Researcher: The target is an MRG domain-containing protein from Sphingomonadaceae, possibly a single domain of it: MMKNLRCYMEFDFDLPSVSDDEVREIEVIKGGKCYGVFHVKHQFVNSPKWLLEWKRATAKLSKRERARIDDPQTEDDVMLRRGVVIRMFVENYITKSAGIPVKGDGQWKHTASNLIAYLSDQRAYWVFQELDEFSSEESNFQKEAVEEAKKN

The starting binder is a nanobody: DVQLVESGGGLVQPGGSLRLSCAASGRTISRLDMGWFRQAPGKEREFIGAIYGFDGTTYYALSEKGRFTISRDNSKNTLYLQMNSLRPEDTAVYYCAAAGFGGMLPEDFNYWGQGTLVTVSS

Modelled complex:
């Protein structure tokens, strides 16, 4: 018997279910060339977790740098904020990277430093944009069982 | 998949004001960085400014001198451009644009509306 419907109502059945631990592989290809294979986590911008990560990332900035990010007046201010965004993303949402082209006979080594440098290069910023878009889309992180259910 | 539809353009007299709207769908605007551009006849597209989705921080191209204000209403999923002290040289097609998180410069925007015409004339 229910006296307070909010506590005892069944939830609607299609509430999104995405685990924070779920990692997905994305291969970034353009013109037949691979620009990296990445293992990424779901990013929910403006979630409580995300906001805490942003707060931690900006806490490392000087008072002057923080003012520039909070009220950008120049392209350099926007680029400063972009750098913080990329660092936060790499440190919290990318668990592996491979296949990124390097000059000569070198091989890509996955480190936060290397990945931040790559995604911060203006010629590779579009790669970051691909990763951001992929990681922000909840349907990319839903379980395979949801995909099987579409098999009518 | 983000779709943008501008509205609110029209004829306005010099010195007047106009507010443009950009209705977004497919993604909440709190998860998009959005901006305004314009293109006057025979000229290249010009960047006006942008707003970050998550905290509403704005950035303006220096050419605007404070006559234009970018704002939004998250409950309506709508971006606005308030234009004051309008001049004939503000006559242009105005475009709304969007990018994912971290996009704030002209080259960052991946989603575009079809534009709305603003004519400033006596």
């Amino acid at each position: 018997m229910m006296k307070n419907l909010r506590c005892y109502m069944e939830f609607d059945f299609d509430l999104p279910s995405v685990s924070d631990d779920e990692v997905r592989e994305i291969e970034v290809i353009k013109g037949g060339k691979c620009y990296g294979v990445f293992h990424v986590k779901h990013q929910f911008v403006n979630s409580p977790k995300w906001l805490l990560e942003w707060k931690r990332a900006t806490a490392k900035l000087s008072k002057r740098e923080r003012a520039r990010i909070d009220d950008p007046q120049t392209e350099d201010d926007v680029m400063l904020r972009r750098g913080v965004v990329i660092r936060m993303f790499v440190e919290n949402y990318i668990t592996k990277s491979a296949g990124i082209p390097v000059k000569g006979d070198g091989q890509w080594k996955h480190t936060a430093s290397n990945l931040i440098a790559y995604l911060s290069d203006q010629r590779a910023y579009w790669v970051f944009q691909e990763l951001d878009e992929f990681s922000s889309e909840e349907s990319n992180f839903q379980k395979e069982a949801v995909e099987e259910a579409k098999k009518n | 998949d983000v779709q943008l539809v501008e509205s609110g353009g029209g004829l306005v007299q010099p010195g007047g004001s106009l507010r443009l709207s950009c209705a977004a769908s497919g993604r909440t605007i709190s998860r998009l960085d959005m901006g305004w551009f314009r293109q006057a006849p025979g000229k290249e597209r010009e960047f006006i400014g942008a707003i970050y989705g998550f905290d509403g921080t704005t950035y303006y191209a220096l050419s605007e001198k404070g006559r234009f204000t970018i704002s939004r209403d998250n409950s309506k999923n709508t971006l606005y451009l308030q234009m004051n002290s309008l001049r004939p040289e503000d006559t242009a097609v105005y475009y709304c644009a969007a990018a994912g998180f971290g996009g704030m410069l002209p080259e960052d925007f991946n989603y575009w509306g079809q534009g709305t015409l603003v004519t400033v004339s006596s």

How does it sit?

Modeller: The structures and the effects on binding all come from prediction, and none is measured. Numbering is sequential along each chain, with no antibody scheme.

In the binder's CDR3, F101 rests against target V45, W50, W54 and V85, L105 covers target V78 and M79, and D108 forms a salt bridge with target R82. From CDR2, F54 also meets the two tryptophans and joins Y52 and D55 around target R81, while T57 and Y59 lie against target P72. In CDR1, R27 pairs with target E133 and R31 leans on target F44. This design is our first template.

Researcher: What happens with D55->E + T57->E + N110->D?

Modeller: Predicted affinity is far lower. In the template, binder D55 pairs with target R81, T57 touches target P72, and N110 grazes target Q129. The variant has no reliable placement. Added negative charge near target D70 and E133 may be unfavorable, but no mutation is isolated.

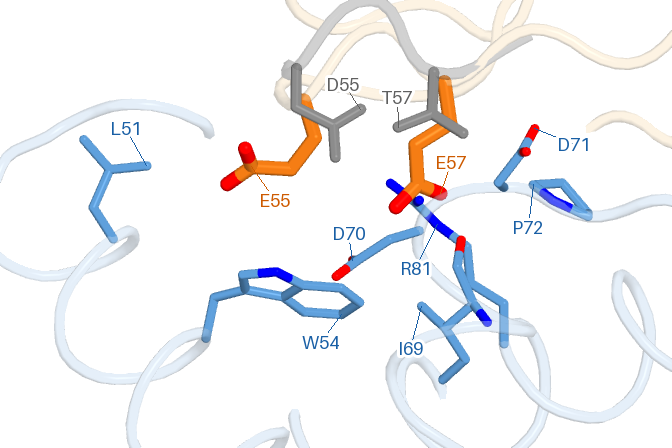
T57->E and D55->E near target D70, P72 and R81, with old side chains gray, new ones orange and target residues blue. These views use one predicted model apiece and draw its polar contacts as dashes; the text follows the consensus of the predictions, so the two can differ.

Researcher: And Y52->F + D55->T + G100->L?

Modeller: That variant is far inferior by the score, and its pose is uncertain. It removes a hydroxyl and a negative charge beside target R81, and adds bulk where glycine skims target D132. Any of these could contribute.

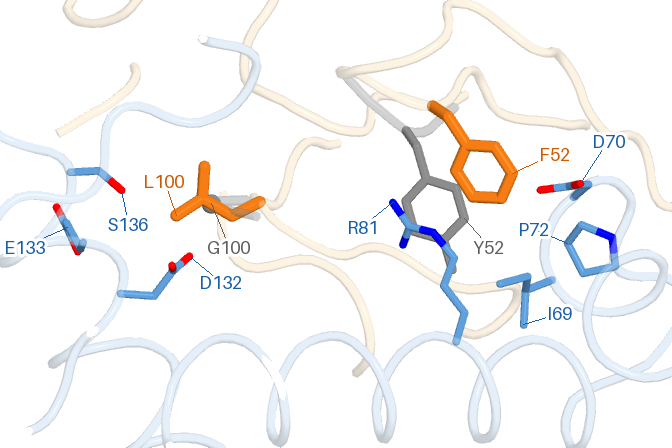
Y52->F and G100->L with target R81, D132 and E133.

Researcher: What about F101->A alone?

Modeller: It gives much lower predicted affinity. No dependable pose emerges, but a methyl group could hardly fill the space phenylalanine occupies among target V45, W50, W54 and V85. This hydrophobic patch probably needs a substantial side chain.

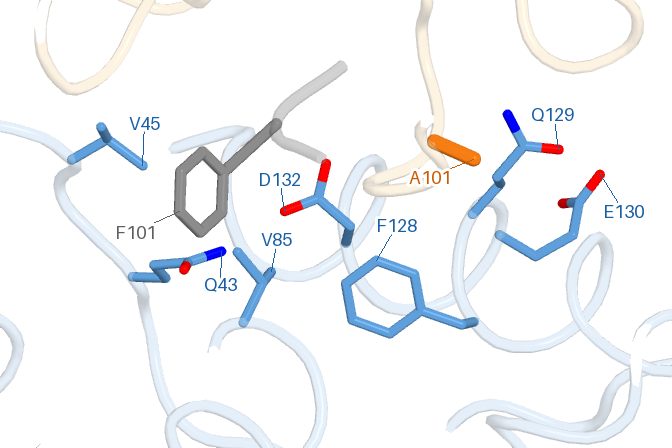
F101->A beside target V45, V85 and D132.

Researcher: How does L105->W fare?

Modeller: By the score, it is greatly inferior. Leucine fits against target V78 and M79, whereas the variant cannot be placed with confidence. A broad, rigid indole may be too large for that helix surface.

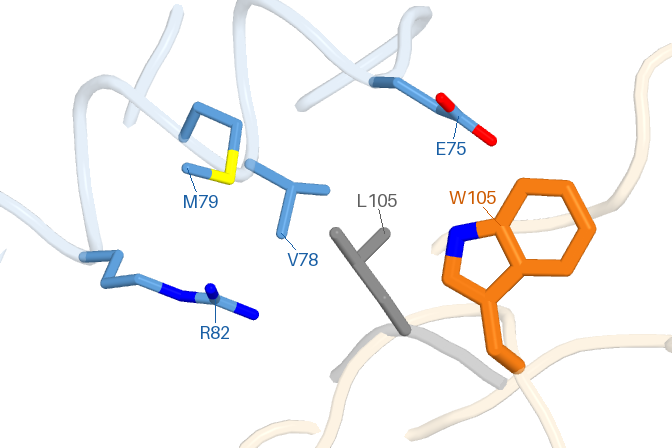
L105->W near target E75, V78 and M79.

Researcher: What does Y52->G + D55->N + T57->N do?

Modeller: Predicted affinity falls far lower, with no trustworthy pose. The ring and the charge that meet target R81 both disappear, and a polar amide replaces threonine beside target P72. Poorer support for the arginine is a plausible cause, though the effects cannot be separated.

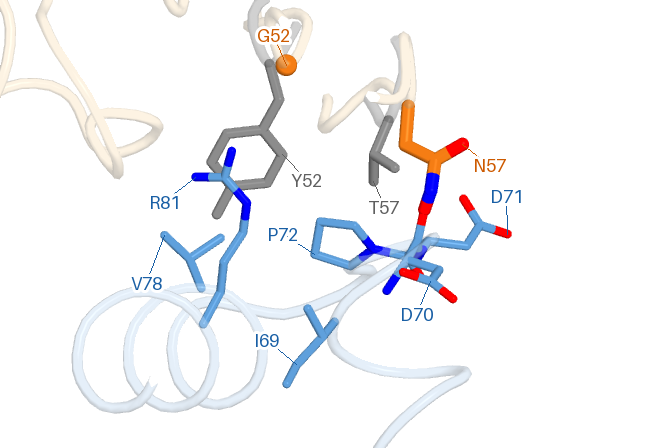
T57->N and Y52->G with target P72, V78 and R81.

Researcher: And T57->V + F101->Y + G103->N?

Modeller: This is far inferior by the score, and its contacts are unresolved. Valine resembles the threonine beside target P72 in size. Tyrosine, however, could bury a hydroxyl in the hydrophobic patch, and asparagine could crowd the loop where glycine brushes target Y125.

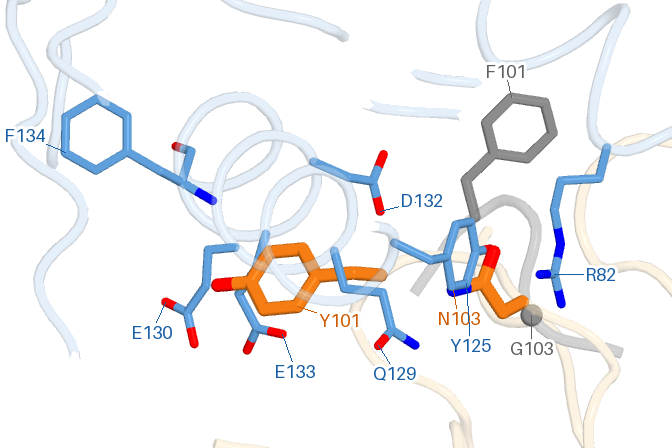
F101->Y and G103->N near target R82, Y125 and D132.

Researcher: What comes of F54->Y + F101->K + E107->N?

Modeller: Much lower predicted affinity, without a settled pose. Both phenylalanines facing target W50 and W54 give way to more polar residues, and the glutamate hydrogen-bonded to target Q122 is replaced. Burying lysine's charge would probably be costly, although this variant cannot establish that.

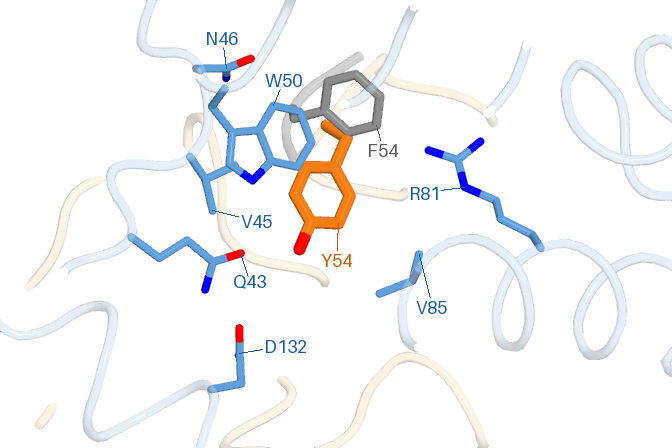
F54->Y beside target N46, W50 and R81.

Researcher: What about N110->Q?

Modeller: Predicted affinity is higher, and this variant becomes the template. Asparagine hardly reaches target Q129, while glutamine, one methylene longer, lies against it. Elsewhere, binder R31 gains packing with target V45, and binder Y111 with target E133. The extra reach seems to improve the fit while keeping this edge polar.

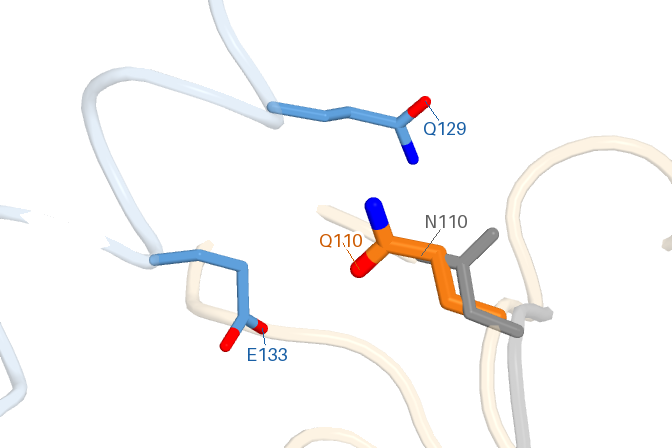
N110->Q with target Q129 and E133.

Researcher: How does F54->Q + G100->R + G102->W compare?

Modeller: It is far inferior to the new template by the score, with no credible placement. Glutamine removes the ring against target W50 and W54. Large side chains also replace binder G100, near target D132 and E133, and binder G102, whose backbone hydrogen-bonds to target Y125. Lost packing and crowding are both plausible.

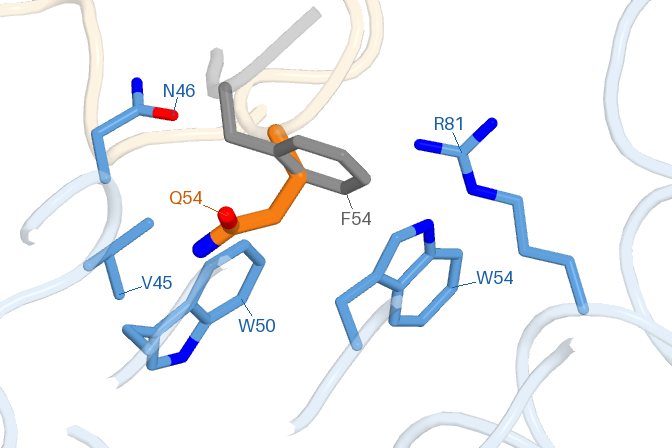
F54->Q near target W50, W54 and R81.

Researcher: And T57->G + G100->Y + G102->A?

Modeller: Here predicted affinity is much lower, and the pose is unclear. The side chain touching target P72 is gone, and the same two binder glycines are replaced. CDR3 may need their smallness or flexibility to approach target Y125 and D132, but neither is changed alone.

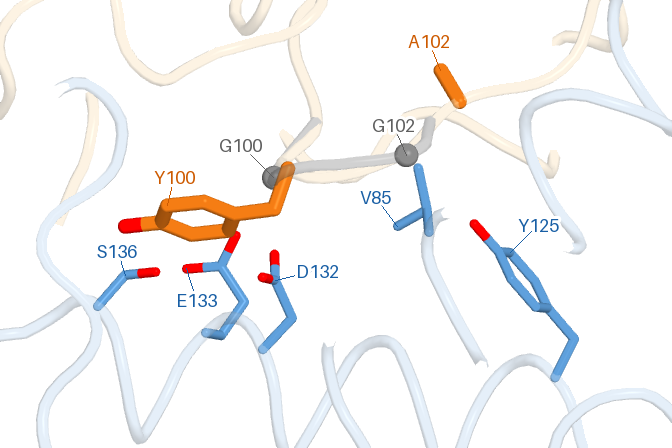
G100->Y and G102->A with target Y125, D132 and E133.

Researcher: What does M104->V do?

Modeller: Predicted affinity is essentially unchanged, so the template keeps methionine. Either side chain contacts target V78. Binder L105 gains contact with target E75, while binder R31 loses target V45 and binder K65 loses a hydrogen bond to target Q73. These shifts may offset one another.

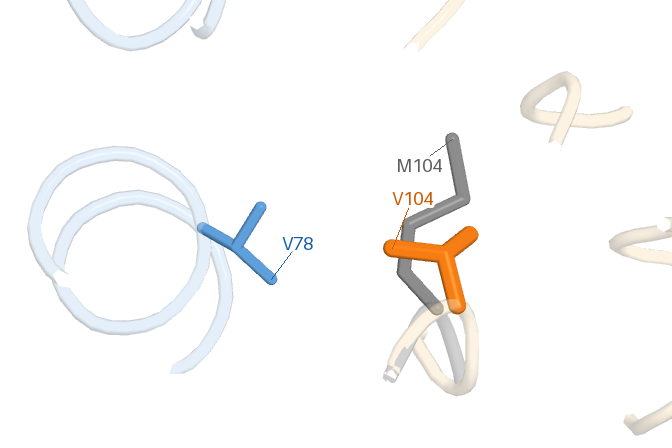
M104->V beside target V78.

Researcher: What about T57->V + F101->L + M104->V?

Modeller: This variant is superior by the score, and all three mutations enter the template. Binder V57 keeps target P72 and adds target D70. Binder L101 gives up target W54 but retains V45, W50 and V85. It also rests against target D132, keeping the backbone hydrogen bond there and adding one to target Y125. Binder V104 stays on target V78.

Elsewhere, binder L105 gains target E75, binder Y111 loses its packing with target E133, and binder D55 comes near the like-charged target D70. Leucine may let the loop settle differently while still covering the hydrophobic patch. Since M104->V alone is neutral, the gain probably involves the other mutations or the combination.

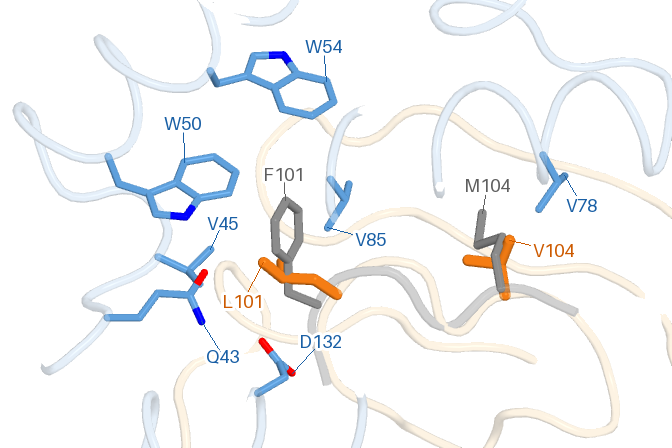
F101->L and M104->V among target V45, W50, V78 and V85.

Researcher: How does L32->Y fare?

Modeller: It is about level by the score and is not kept. Neither residue contacts the target consistently. Binder R27 gains a salt bridge to target E137 while binder R31 loses target F44, with no evident net benefit.

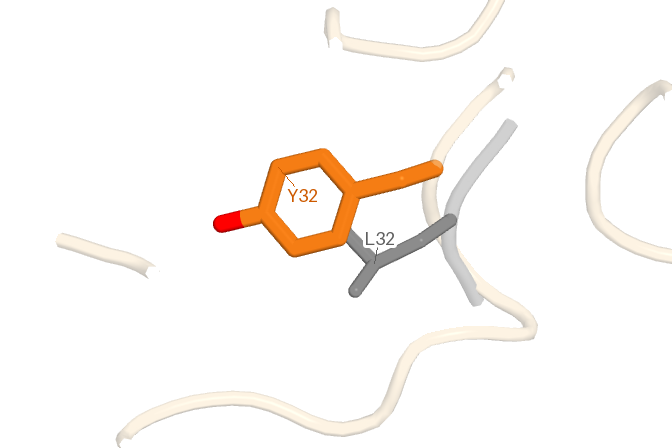
L32->Y, with no target residue close enough to draw.

Researcher: And T28->P?

Modeller: Predicted affinity stays about the same, as does the template's claim to be carried forward, so threonine remains. Neither residue holds a steady target contact, and CDR1 appears to tolerate proline's restricted backbone here.

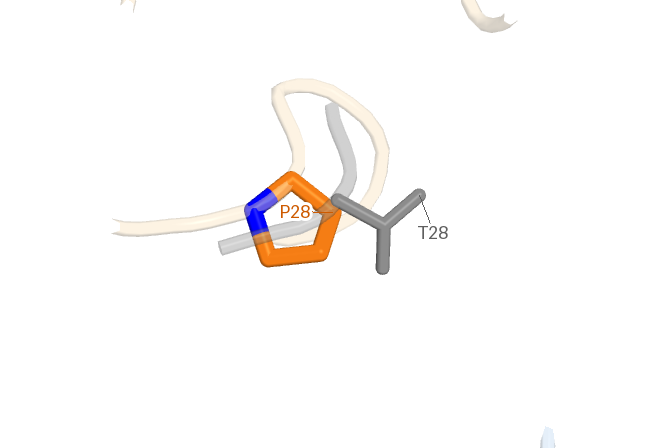
T28->P, with no target residue within drawing range.

Researcher: What happens with Y52->Q?

Modeller: The mutation leaves predicted affinity far lower. Tyrosine lies against target R81, while the variant has no convincing pose. An aromatic ring offers arginine a broad, flat surface that a flexible amide probably cannot match.

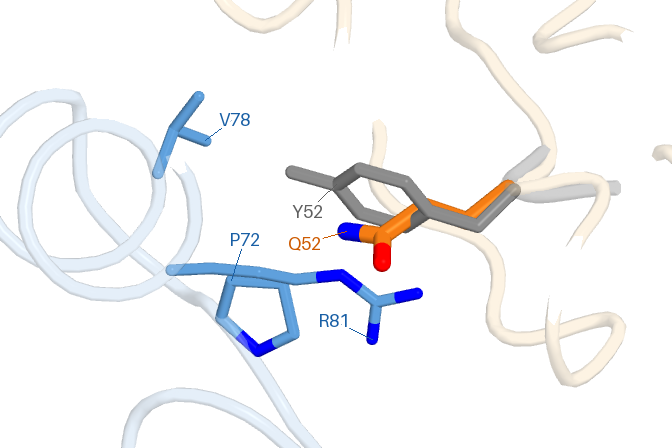
Y52->Q near target P72, V78 and R81.

Researcher: And V57->H + T58->Y + G102->D?

Modeller: It is greatly inferior by the score, and its placement is unreliable. Larger rings replace two residues near target P72. Binder G102, whose backbone now hydrogen-bonds to target R82 and Y125, acquires a negative side chain near target E130 and E133. Crowding or repulsion could be responsible.

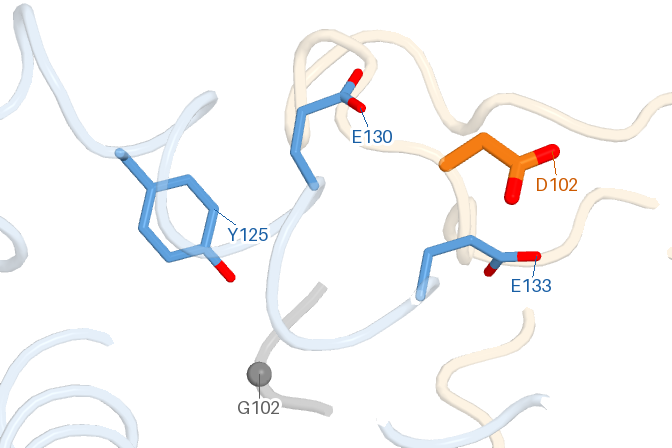
G102->D with target Y125, E130 and E133.

Researcher: Which design is best overall?

Modeller: The template carrying T57->V + F101->L + M104->V + N110->Q. Its interface is confidently modelled, and its predicted affinity is far higher than the starting design's.

Its sequence is: DVQLVESGGGLVQPGGSLRLSCAASGRTISRLDMGWFRQAPGKEREFIGAIYGFDGVTYYALSEKGRFTISRDNSKNTLYLQMNSLRPEDTAVYYCAAAGLGGVLPEDFQYWGQGTLVTVSS

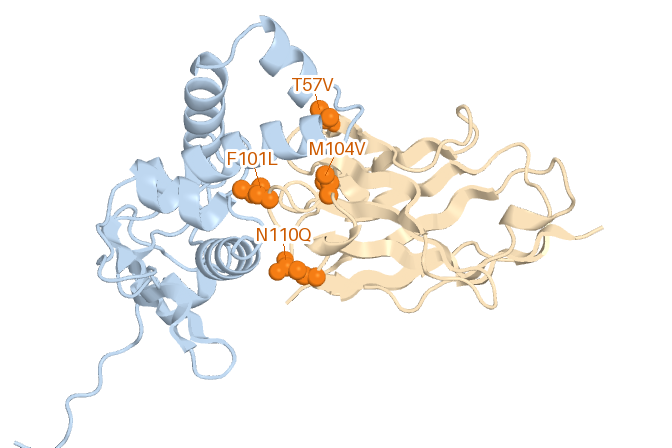
The final complex, with the target pale blue, the binder pale orange and side chains that differ from the start as orange spheres.

Researcher: What does this target want from a binder?

Modeller: The predictions favor nonpolar cover around target W50, supplied by binder F54 and leucine or phenylalanine at 101. They favor an aromatic ring at binder 52 against target R81, moderately sized hydrophobic residues at 104 and 105 along target V78, and glutamine at 110 to reach target Q129. The best design also sets binder V57 and Y59 against target P72, and pairs binder D55, D108 and R27 with target R81, R82 and E133, respectively.

Single mutations in the binder argue against alanine at 101, tryptophan at 105 and glutamine at 52. Combined mutations suggest, less firmly, keeping glycine at 100, 102 and 103, avoiding polar groups at 54 and 101, and adding no negative charge beside the target's acidic residues.